# Swaps in a helical minibinder against a PqqD family chaperone

The binder covers a patch of beta strands and a nearby loop on the HPr-rel-A system PqqD family peptide chaperone from Psychrosphaera. This surface mixes tyrosine rings and aliphatic side chains with histidines, hydroxyl groups and positive charges. The binder has 80 residues and meets it with its first two helices. All structures and binding outcomes here come from computation, not measurement.

Target sequence: MLKFRSNTVTRTHEGHGTYIYNIKLSETLFIPIDVETFFTALSSGVENKSELTEVIVQDLDCSEEHAMLAVDNTLNSLQQRALIES

Starting binder: SPEVQKQMKTLISIFELFLEALKQAESKKEIKQILKDAYKQVKALLEENKNSPTFQKLAKQEIKQFKKEAKEIIKEKEKQ

The two are predicted to dock like this:
Amino acid sequence: MLKFRSNTVTRTHEGHGTYIYNIKLSETLFIPIDVETFFTALSSGVENKSELTEVIVQDLDCSEEHAMLAVDNTLNSLQQRALIES
Amino acid sequence: SPEVQKQMKTLISIFELFLEALKQAESKKEIKQILKDAYKQVKALLEENKNSPTFQKLAKQEIKQFKKEAKEIIKEKEKQ
């Protein structure tokens, strides 16, 4: 399961990106993805990367390969900052 | 100007993020940390725009609004 660690808040701004803050970790991060449903899915939890990839393909109307790369890069950034539950 | 509008959107996004964090805070310690983190982000943005009197004026207005909304959230939590 891929899910935001508890105490994580997000704010998505169309045309700009998404700010992420975790209250317990005092971590603030900007992700240049303005797809709110991507971050809502992470807040609820998803089974695997394919679910996130489908959200990106649908909302950005891009290739599956480009979506997979964006998902992998985003998850790597979030995991490096301990923002994804283990 | 487009540059000022972009920087103001950034500021507003930061405030919305920290207001939501305040709604979720569970202790006075967390409230203090959230406000400290918010201040850090605002201070950085003010420094990045120190040569823009227009941004400084508009940001001052938004900072006042943020403080008001933050106080309202904190007072509401104290009723619980």

Each variant is built on the working design, the best so far, and compared with it. Target residues are always labelled as such; all others belong to the binder.

## p.Leu17Lys + p.Ala25Val + p.Glu26Asn

Leu17, on helix 1, nestles among target Val9, Thr10, Arg11, Tyr19, Ile20 and Tyr21. Loop residues Ala25 and Glu26 have no lasting target contact. The variant is predicted to bind much more weakly. The binder sits differently, with Lys17 only grazing target Tyr21 and the loop positions still free. A charge in a largely nonpolar site is the likely cause, though that swap is not isolated.

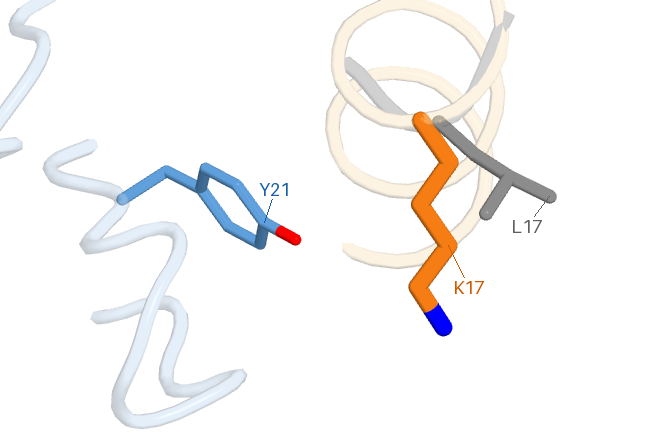
The p.Leu17Lys swap near target Tyr21, with the old binder laid onto the new pose (old side chain gray, new orange, target blue). Dashes in these pictures mark polar contacts in a single prediction; the text follows the consensus of the predictions, so the two can differ.

## p.Glu30Ser + p.Gln33Arg + p.Ile34Ala

On helix 2, Glu30 touches target Ile23 and forms a salt bridge with target Lys24, Gln33 hydrogen-bonds to target Ser26, and Ile34 rests against target Tyr21 and Ile23. The predicted effect is strongly negative. The pose changes, and none of the new residues holds a contact. Shortening positions 30 and 34 probably removes this helix's footing.

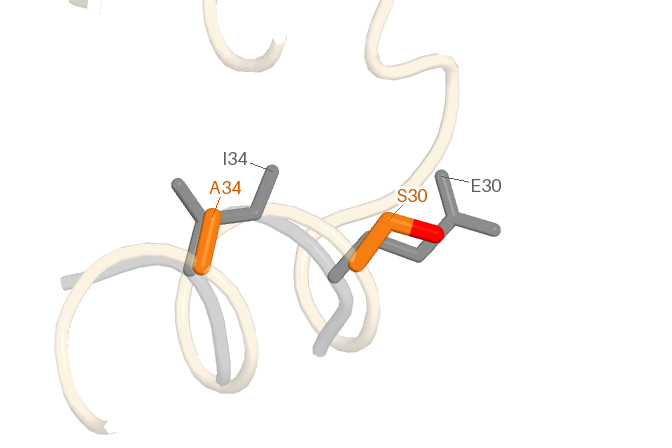
The p.Glu30Ser + p.Ile34Ala swaps, with the old binder laid onto the new pose.

## p.Lys9Val + p.Phe15Ala + p.Tyr39Phe

Lys9 and Phe15 on helix 1 and Tyr39 on helix 2 make no persistent target contact. These swaps are computed to be favorable, and all enter the working design. Val9 now lies against target His13 and His16, while positions 15 and 39 stay off the interface. Lys6 also reaches target His16, and Ser13 loses its packing against target His13. Valine's compact nonpolar surface may suit the histidine rings, but the credit belongs to the set.

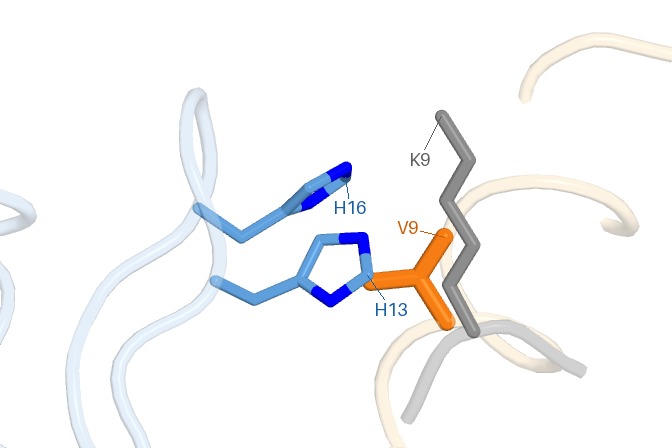
The p.Lys9Val swap beside target His13 and His16.

## p.Thr10Val + p.Glu16Met + p.Leu17Gln

Along helix 1, Thr10 touches target Tyr19, Glu16 forms a salt bridge with target Arg11, and Leu17 fills its site across the strands. The combination is predicted to impair binding severely. No reliable pose emerges, so the new contacts are unknown. Losing a charge pair while making position 17 polar is a plausible cause.

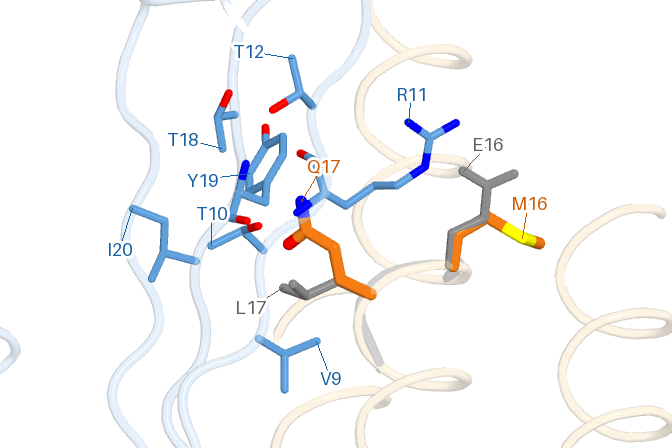
The p.Glu16Met + p.Leu17Gln swaps laid onto the earlier pose, near target Val9, Arg11 and Tyr19.

## p.Glu16Ala + p.Leu17Arg + p.Gln33Val

Glu16 pairs with target Arg11, which Leu17 also touches, and Gln33 only brushes target Tyr21 and Ser26. This variant is computed to be highly unfavorable. The binder cannot be placed with confidence. In the earlier pose, Arg17 would bring positive charge near target Arg11 just as the neighboring acid disappears, which may explain the result.

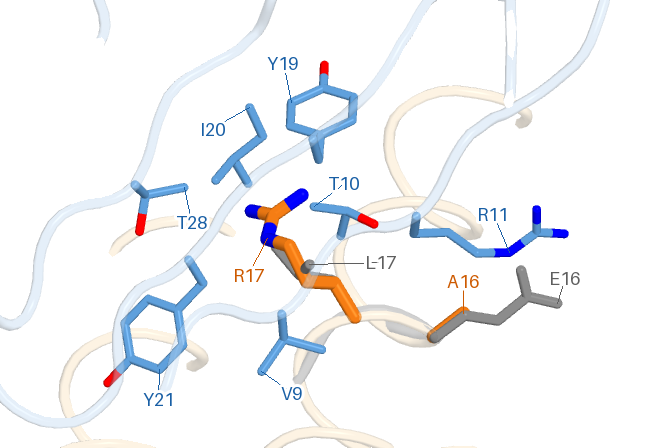
The p.Glu16Ala + p.Leu17Arg swaps laid onto the earlier pose, near target Arg11, Tyr19 and Tyr21.

## p.Ile14Arg + p.Ile34Val + p.Phe39Tyr

Ile14 on helix 1 leans on target Tyr19, and Ile34 on target Tyr21 and Ile23. Position 39, off the interface, returns to its starting residue. Binding is predicted to be far weaker, and the pose is uncertain. Putting a charge at one nonpolar contact and trimming another probably matters more than the reversion.

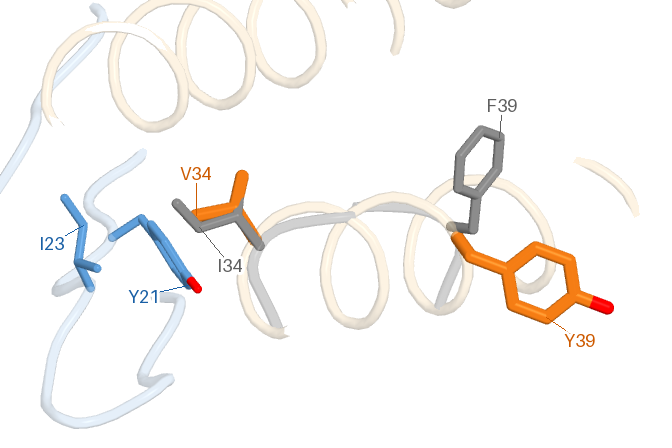
The p.Ile34Val + p.Phe39Tyr swaps laid onto the earlier pose, with target Tyr21 and Ile23.

## p.Val9Leu + p.Glu16Gln + p.Asp37Leu

Val9 meets target His13 and His16, Glu16 pairs with target Arg11, and Asp37 on helix 2 hydrogen-bonds to target Tyr21 and Ser26. The predicted effect is sharply negative, with no dependable pose. Leucine cannot accept the hydrogen bonds of Asp37, and glutamine cannot form a salt bridge, so lost polar pairing is a reasonable suspect.

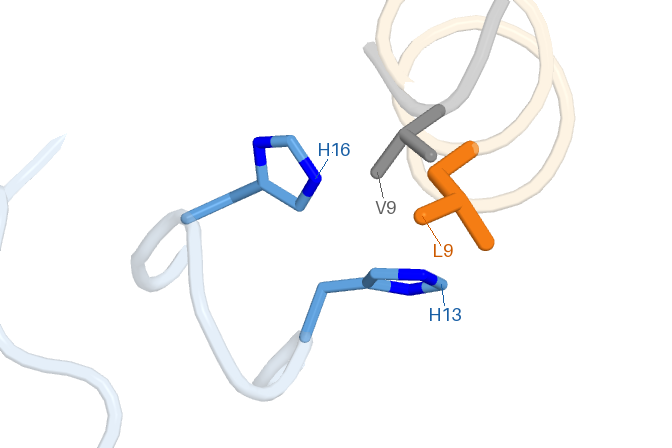
The p.Val9Leu swap with target His13 and His16.

## p.Gln41Glu + p.Lys43Arg + p.Glu62Ala

Gln41 on helix 2 touches target Thr28. Lys43 on the same helix and Glu62 on helix 3 have no regular target partner. The variant is predicted to bind more tightly and becomes the working design. Glu41 keeps the contact with target Thr28, and the other positions gain none. The contacts do not explain the improvement or single out a swap.

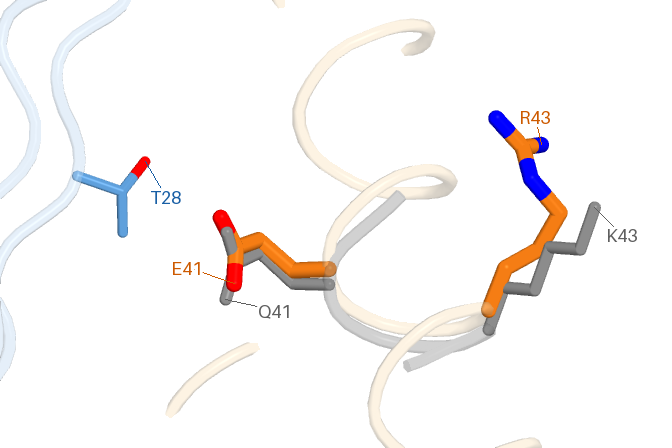
The p.Gln41Glu + p.Lys43Arg swaps with target Thr28.

## p.Ile14Ser + p.Glu16Asp + p.Gln24Ala

Ile14 rests on target Tyr19 and Glu16 on target Arg11, while Gln24, at the end of helix 1, skims target Val9 and Ile23. These shorter side chains are predicted to impair binding greatly. Asp16 still reaches target Arg11, but Ser14 only grazes target Thr28 and Ala24 holds no contact. Thr10 gains a hydrogen bond to target Tyr19 and Phe18 reaches target Thr28, whereas Ala21 leaves target Ile23 and Asp37 loses its bond to target Ser26. Reduced nonpolar bulk at position 14 may unsettle the fit.

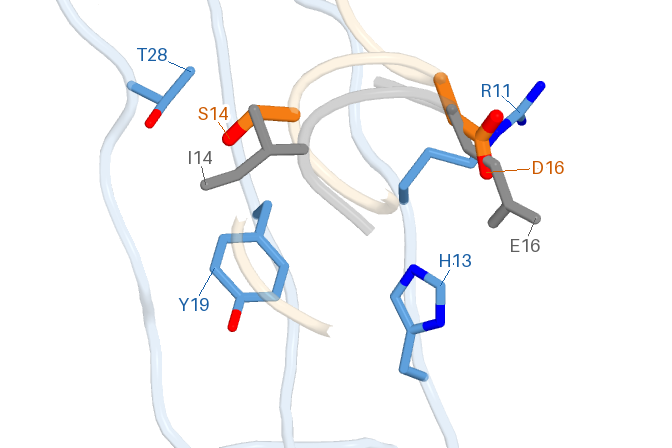
The p.Ile14Ser + p.Glu16Asp swaps with target Arg11, His13, Tyr19 and Thr28.

## p.Gln24Leu + p.Glu30Arg + p.Glu41Arg

Gln24 lightly touches target Val9 and Ile23, Glu30 lies against target Ile23, and Glu41 against target Thr28. The set is computed to be very unfavorable. Leu24 remains peripheral, and Arg41 only brushes target Tyr19 and Thr28. Arg30 still meets target Ile23 but sits close to target Lys24, so repulsion between positive charges probably contributes.

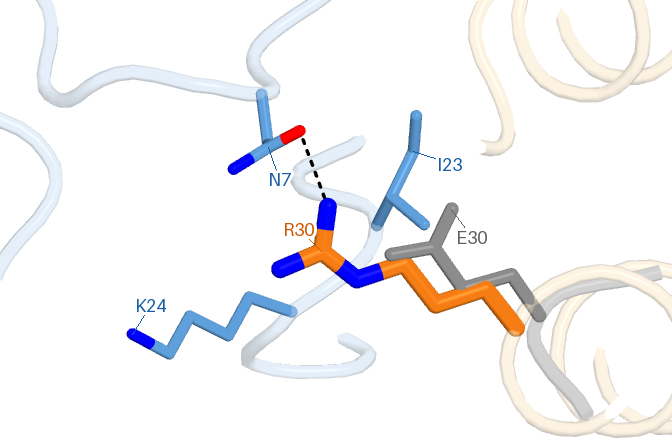
The p.Glu30Arg swap near target Asn7, Ile23 and Lys24.

## p.Phe18Trp

Phe18 on helix 1 sits against target Tyr21. With this swap alone, the binder is predicted to bind far more weakly. Trp18 finds no stable contact, Ala21 leaves target Ile23, and Asp37 loses its hydrogen bond to target Ser26, although Thr10 gains packing against target Tyr19. The larger ring apparently fits poorly and disturbs both helices.

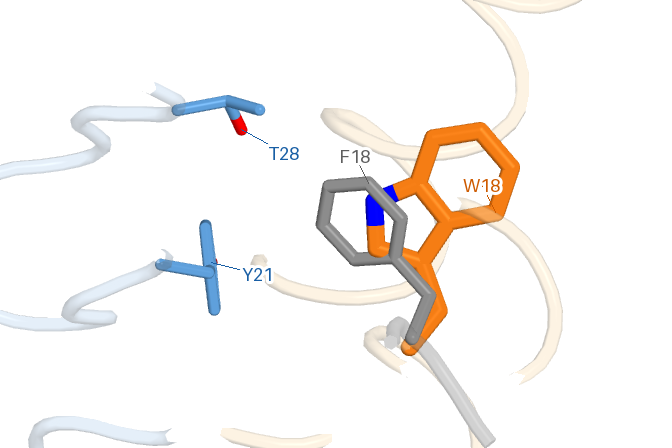
The p.Phe18Trp swap with target Tyr21 and Thr28.

## p.Thr10Ser

Thr10 hydrogen-bonds to target His16. The predicted effect is positive, and Ser10 joins the working design. Serine makes the same bond, so the contacts do not account for the gain. One possibility is that it keeps the useful hydroxyl while fitting a helix more easily than beta-branched threonine.

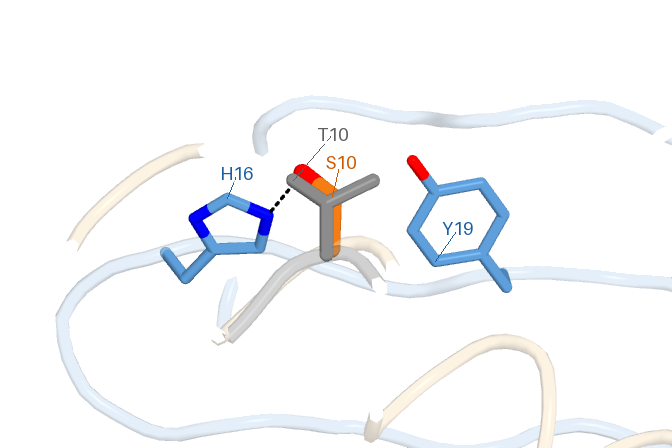
The p.Thr10Ser swap with target His16 and Tyr19.

## p.Ser13Arg + p.Phe18His + p.Gln24Tyr

Ser13 on helix 1 touches target Tyr19, Phe18 meets target Tyr21, and Gln24 skims target Val9 and Ile23. Together the swaps are predicted to impair binding heavily. Arg13 hydrogen-bonds to target His13, His18 touches target Tyr21 and Thr28, Tyr24 grazes target Val9, and Glu20 gains a salt bridge with target Arg11. However, binder Val9 and Ser10 both lose target His16. That loss and a more polar ring at position 18 may outweigh the new contacts.

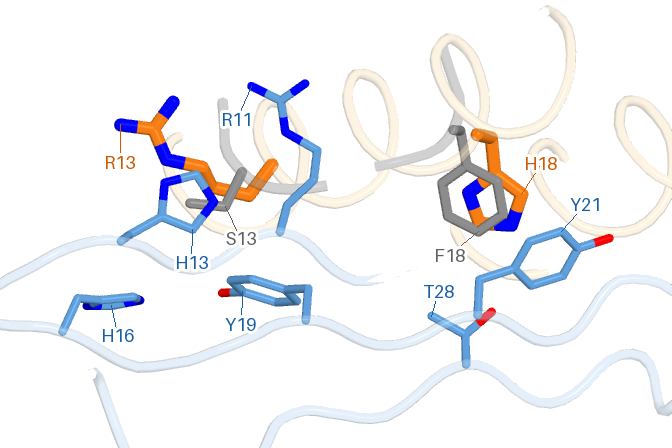
The p.Ser13Arg + p.Phe18His swaps with target His13, His16, Tyr19 and Tyr21.

## p.Leu17Tyr + p.Phe18Tyr + p.Asp37Glu

Leu17, Phe18 and Asp37 all touch target Tyr21, with Asp37 hydrogen-bonding to it and to target Ser26. The variant is computed to be strongly unfavorable and yields no trustworthy pose. Every replacement is larger, which suggests crowding around that tyrosine.

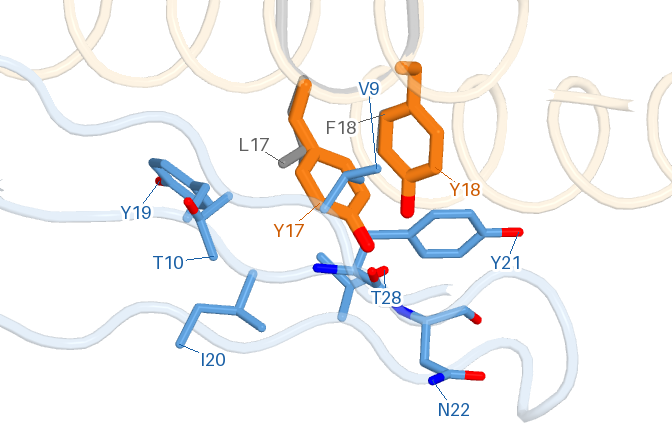
The p.Leu17Tyr + p.Phe18Tyr swaps laid onto the earlier pose, near target Val9, Tyr19 and Tyr21.

## p.Val9Lys + p.Leu17Lys + p.Phe18Ala

Val9 covers target His13 and His16, Leu17 spans the strands, and Phe18 adjoins target Tyr21. Much weaker binding is predicted. The binder adopts another pose, in which Lys9 touches target Thr28 and positions 17 and 18 leave the interface. Removing the central nonpolar pair probably undermines the original placement.

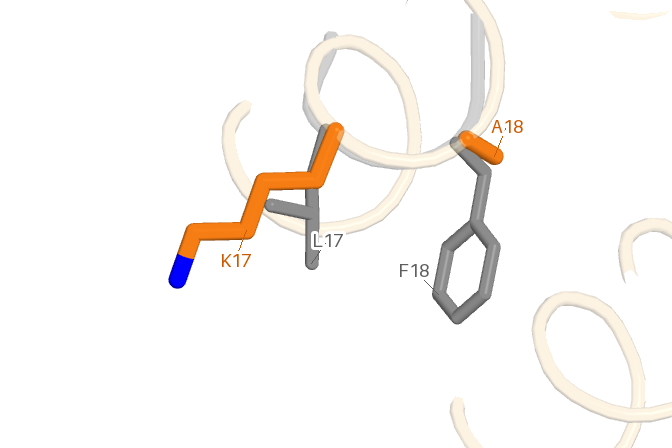
The p.Leu17Lys + p.Phe18Ala swaps, with the old binder laid onto the new pose.

## p.Ile14Phe

Ile14 lies against target Tyr19. The predicted effect is negative. Phe14 keeps that contact, but the hydrogen bond of Ser10 moves from target His16 to target Tyr19, and Leu17 loses touch with target Arg11. The ring seems to fit only by shifting its neighbors, so nonpolar character alone may not be enough here.

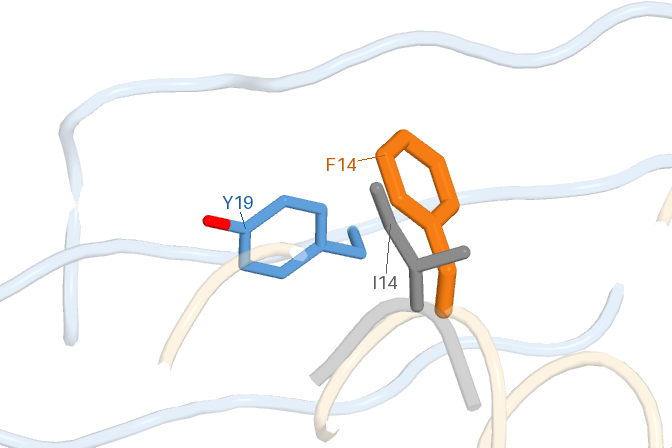
The p.Ile14Phe swap beside target Tyr19.

## p.Glu41Asp

Glu41 rests against target Thr28. Predicted binding is essentially unchanged, and the working design keeps Glu41. Asp41 hydrogen-bonds to target Thr28 and Gln33 reaches target Ile23, but Ala21 leaves target Ile23 and Glu30 loses its salt bridge with target Lys24. The gains and losses may cancel.

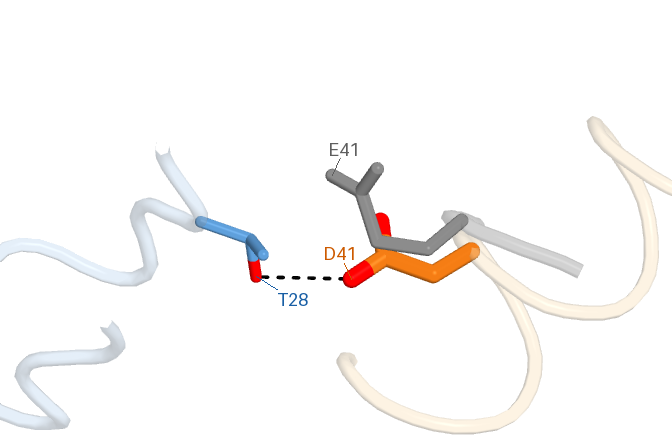
The p.Glu41Asp swap beside target Thr28.

## The final design and what the target wants

The best design carries p.Lys9Val + p.Thr10Ser + p.Phe15Ala + p.Tyr39Phe + p.Gln41Glu + p.Lys43Arg + p.Glu62Ala. It is predicted to bind far more tightly than the starting binder, with a confidently modelled interface.

Final binder: SPEVQKQMVSLISIAELFLEALKQAESKKEIKQILKDAFKEVRALLEENKNSPTFQKLAKQAIKQFKKEAKEIIKEKEKQ

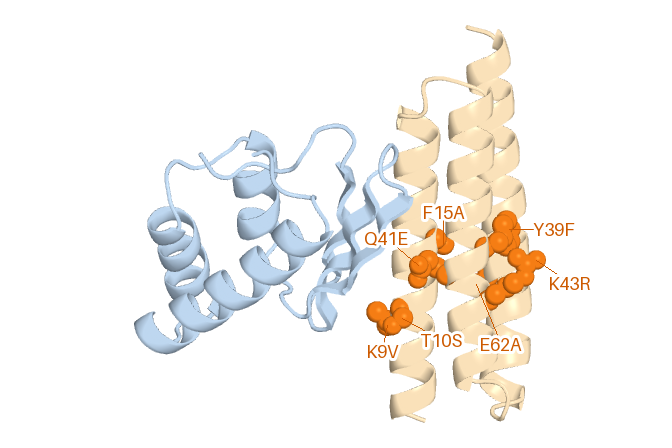
The final complex, with the target pale blue, the binder pale orange and side chains that differ from the start as orange spheres.

The predictions favor a closely fitted nonpolar center: Leu17 across the strands, Ile14 on target Tyr19, Phe18 on target Tyr21, and Ala21 and Ile34 against target Tyr21 and Ile23. Size appears to matter, since larger rings at 14 or 18 each weaken predicted binding on their own. Every variant replacing Leu17 is computed to be much worse, though each also carries other swaps.

Around this center, the favored design sets acids against the target's bases and hydroxyls: Glu16 with target Arg11, Glu30 with target Lys24, and Asp37 with target Tyr21 and Ser26. Either acid serves at position 41, beside target Thr28. Near target His13 and His16, the predictions favor small residues, with nonpolar Val9 and hydrogen-bonding Ser10; only the serine's benefit is shown in isolation.

They argue against charged or polar replacements in the center, extra bulk around target Tyr19 and Tyr21, and positive charge near target Arg11 or Lys24.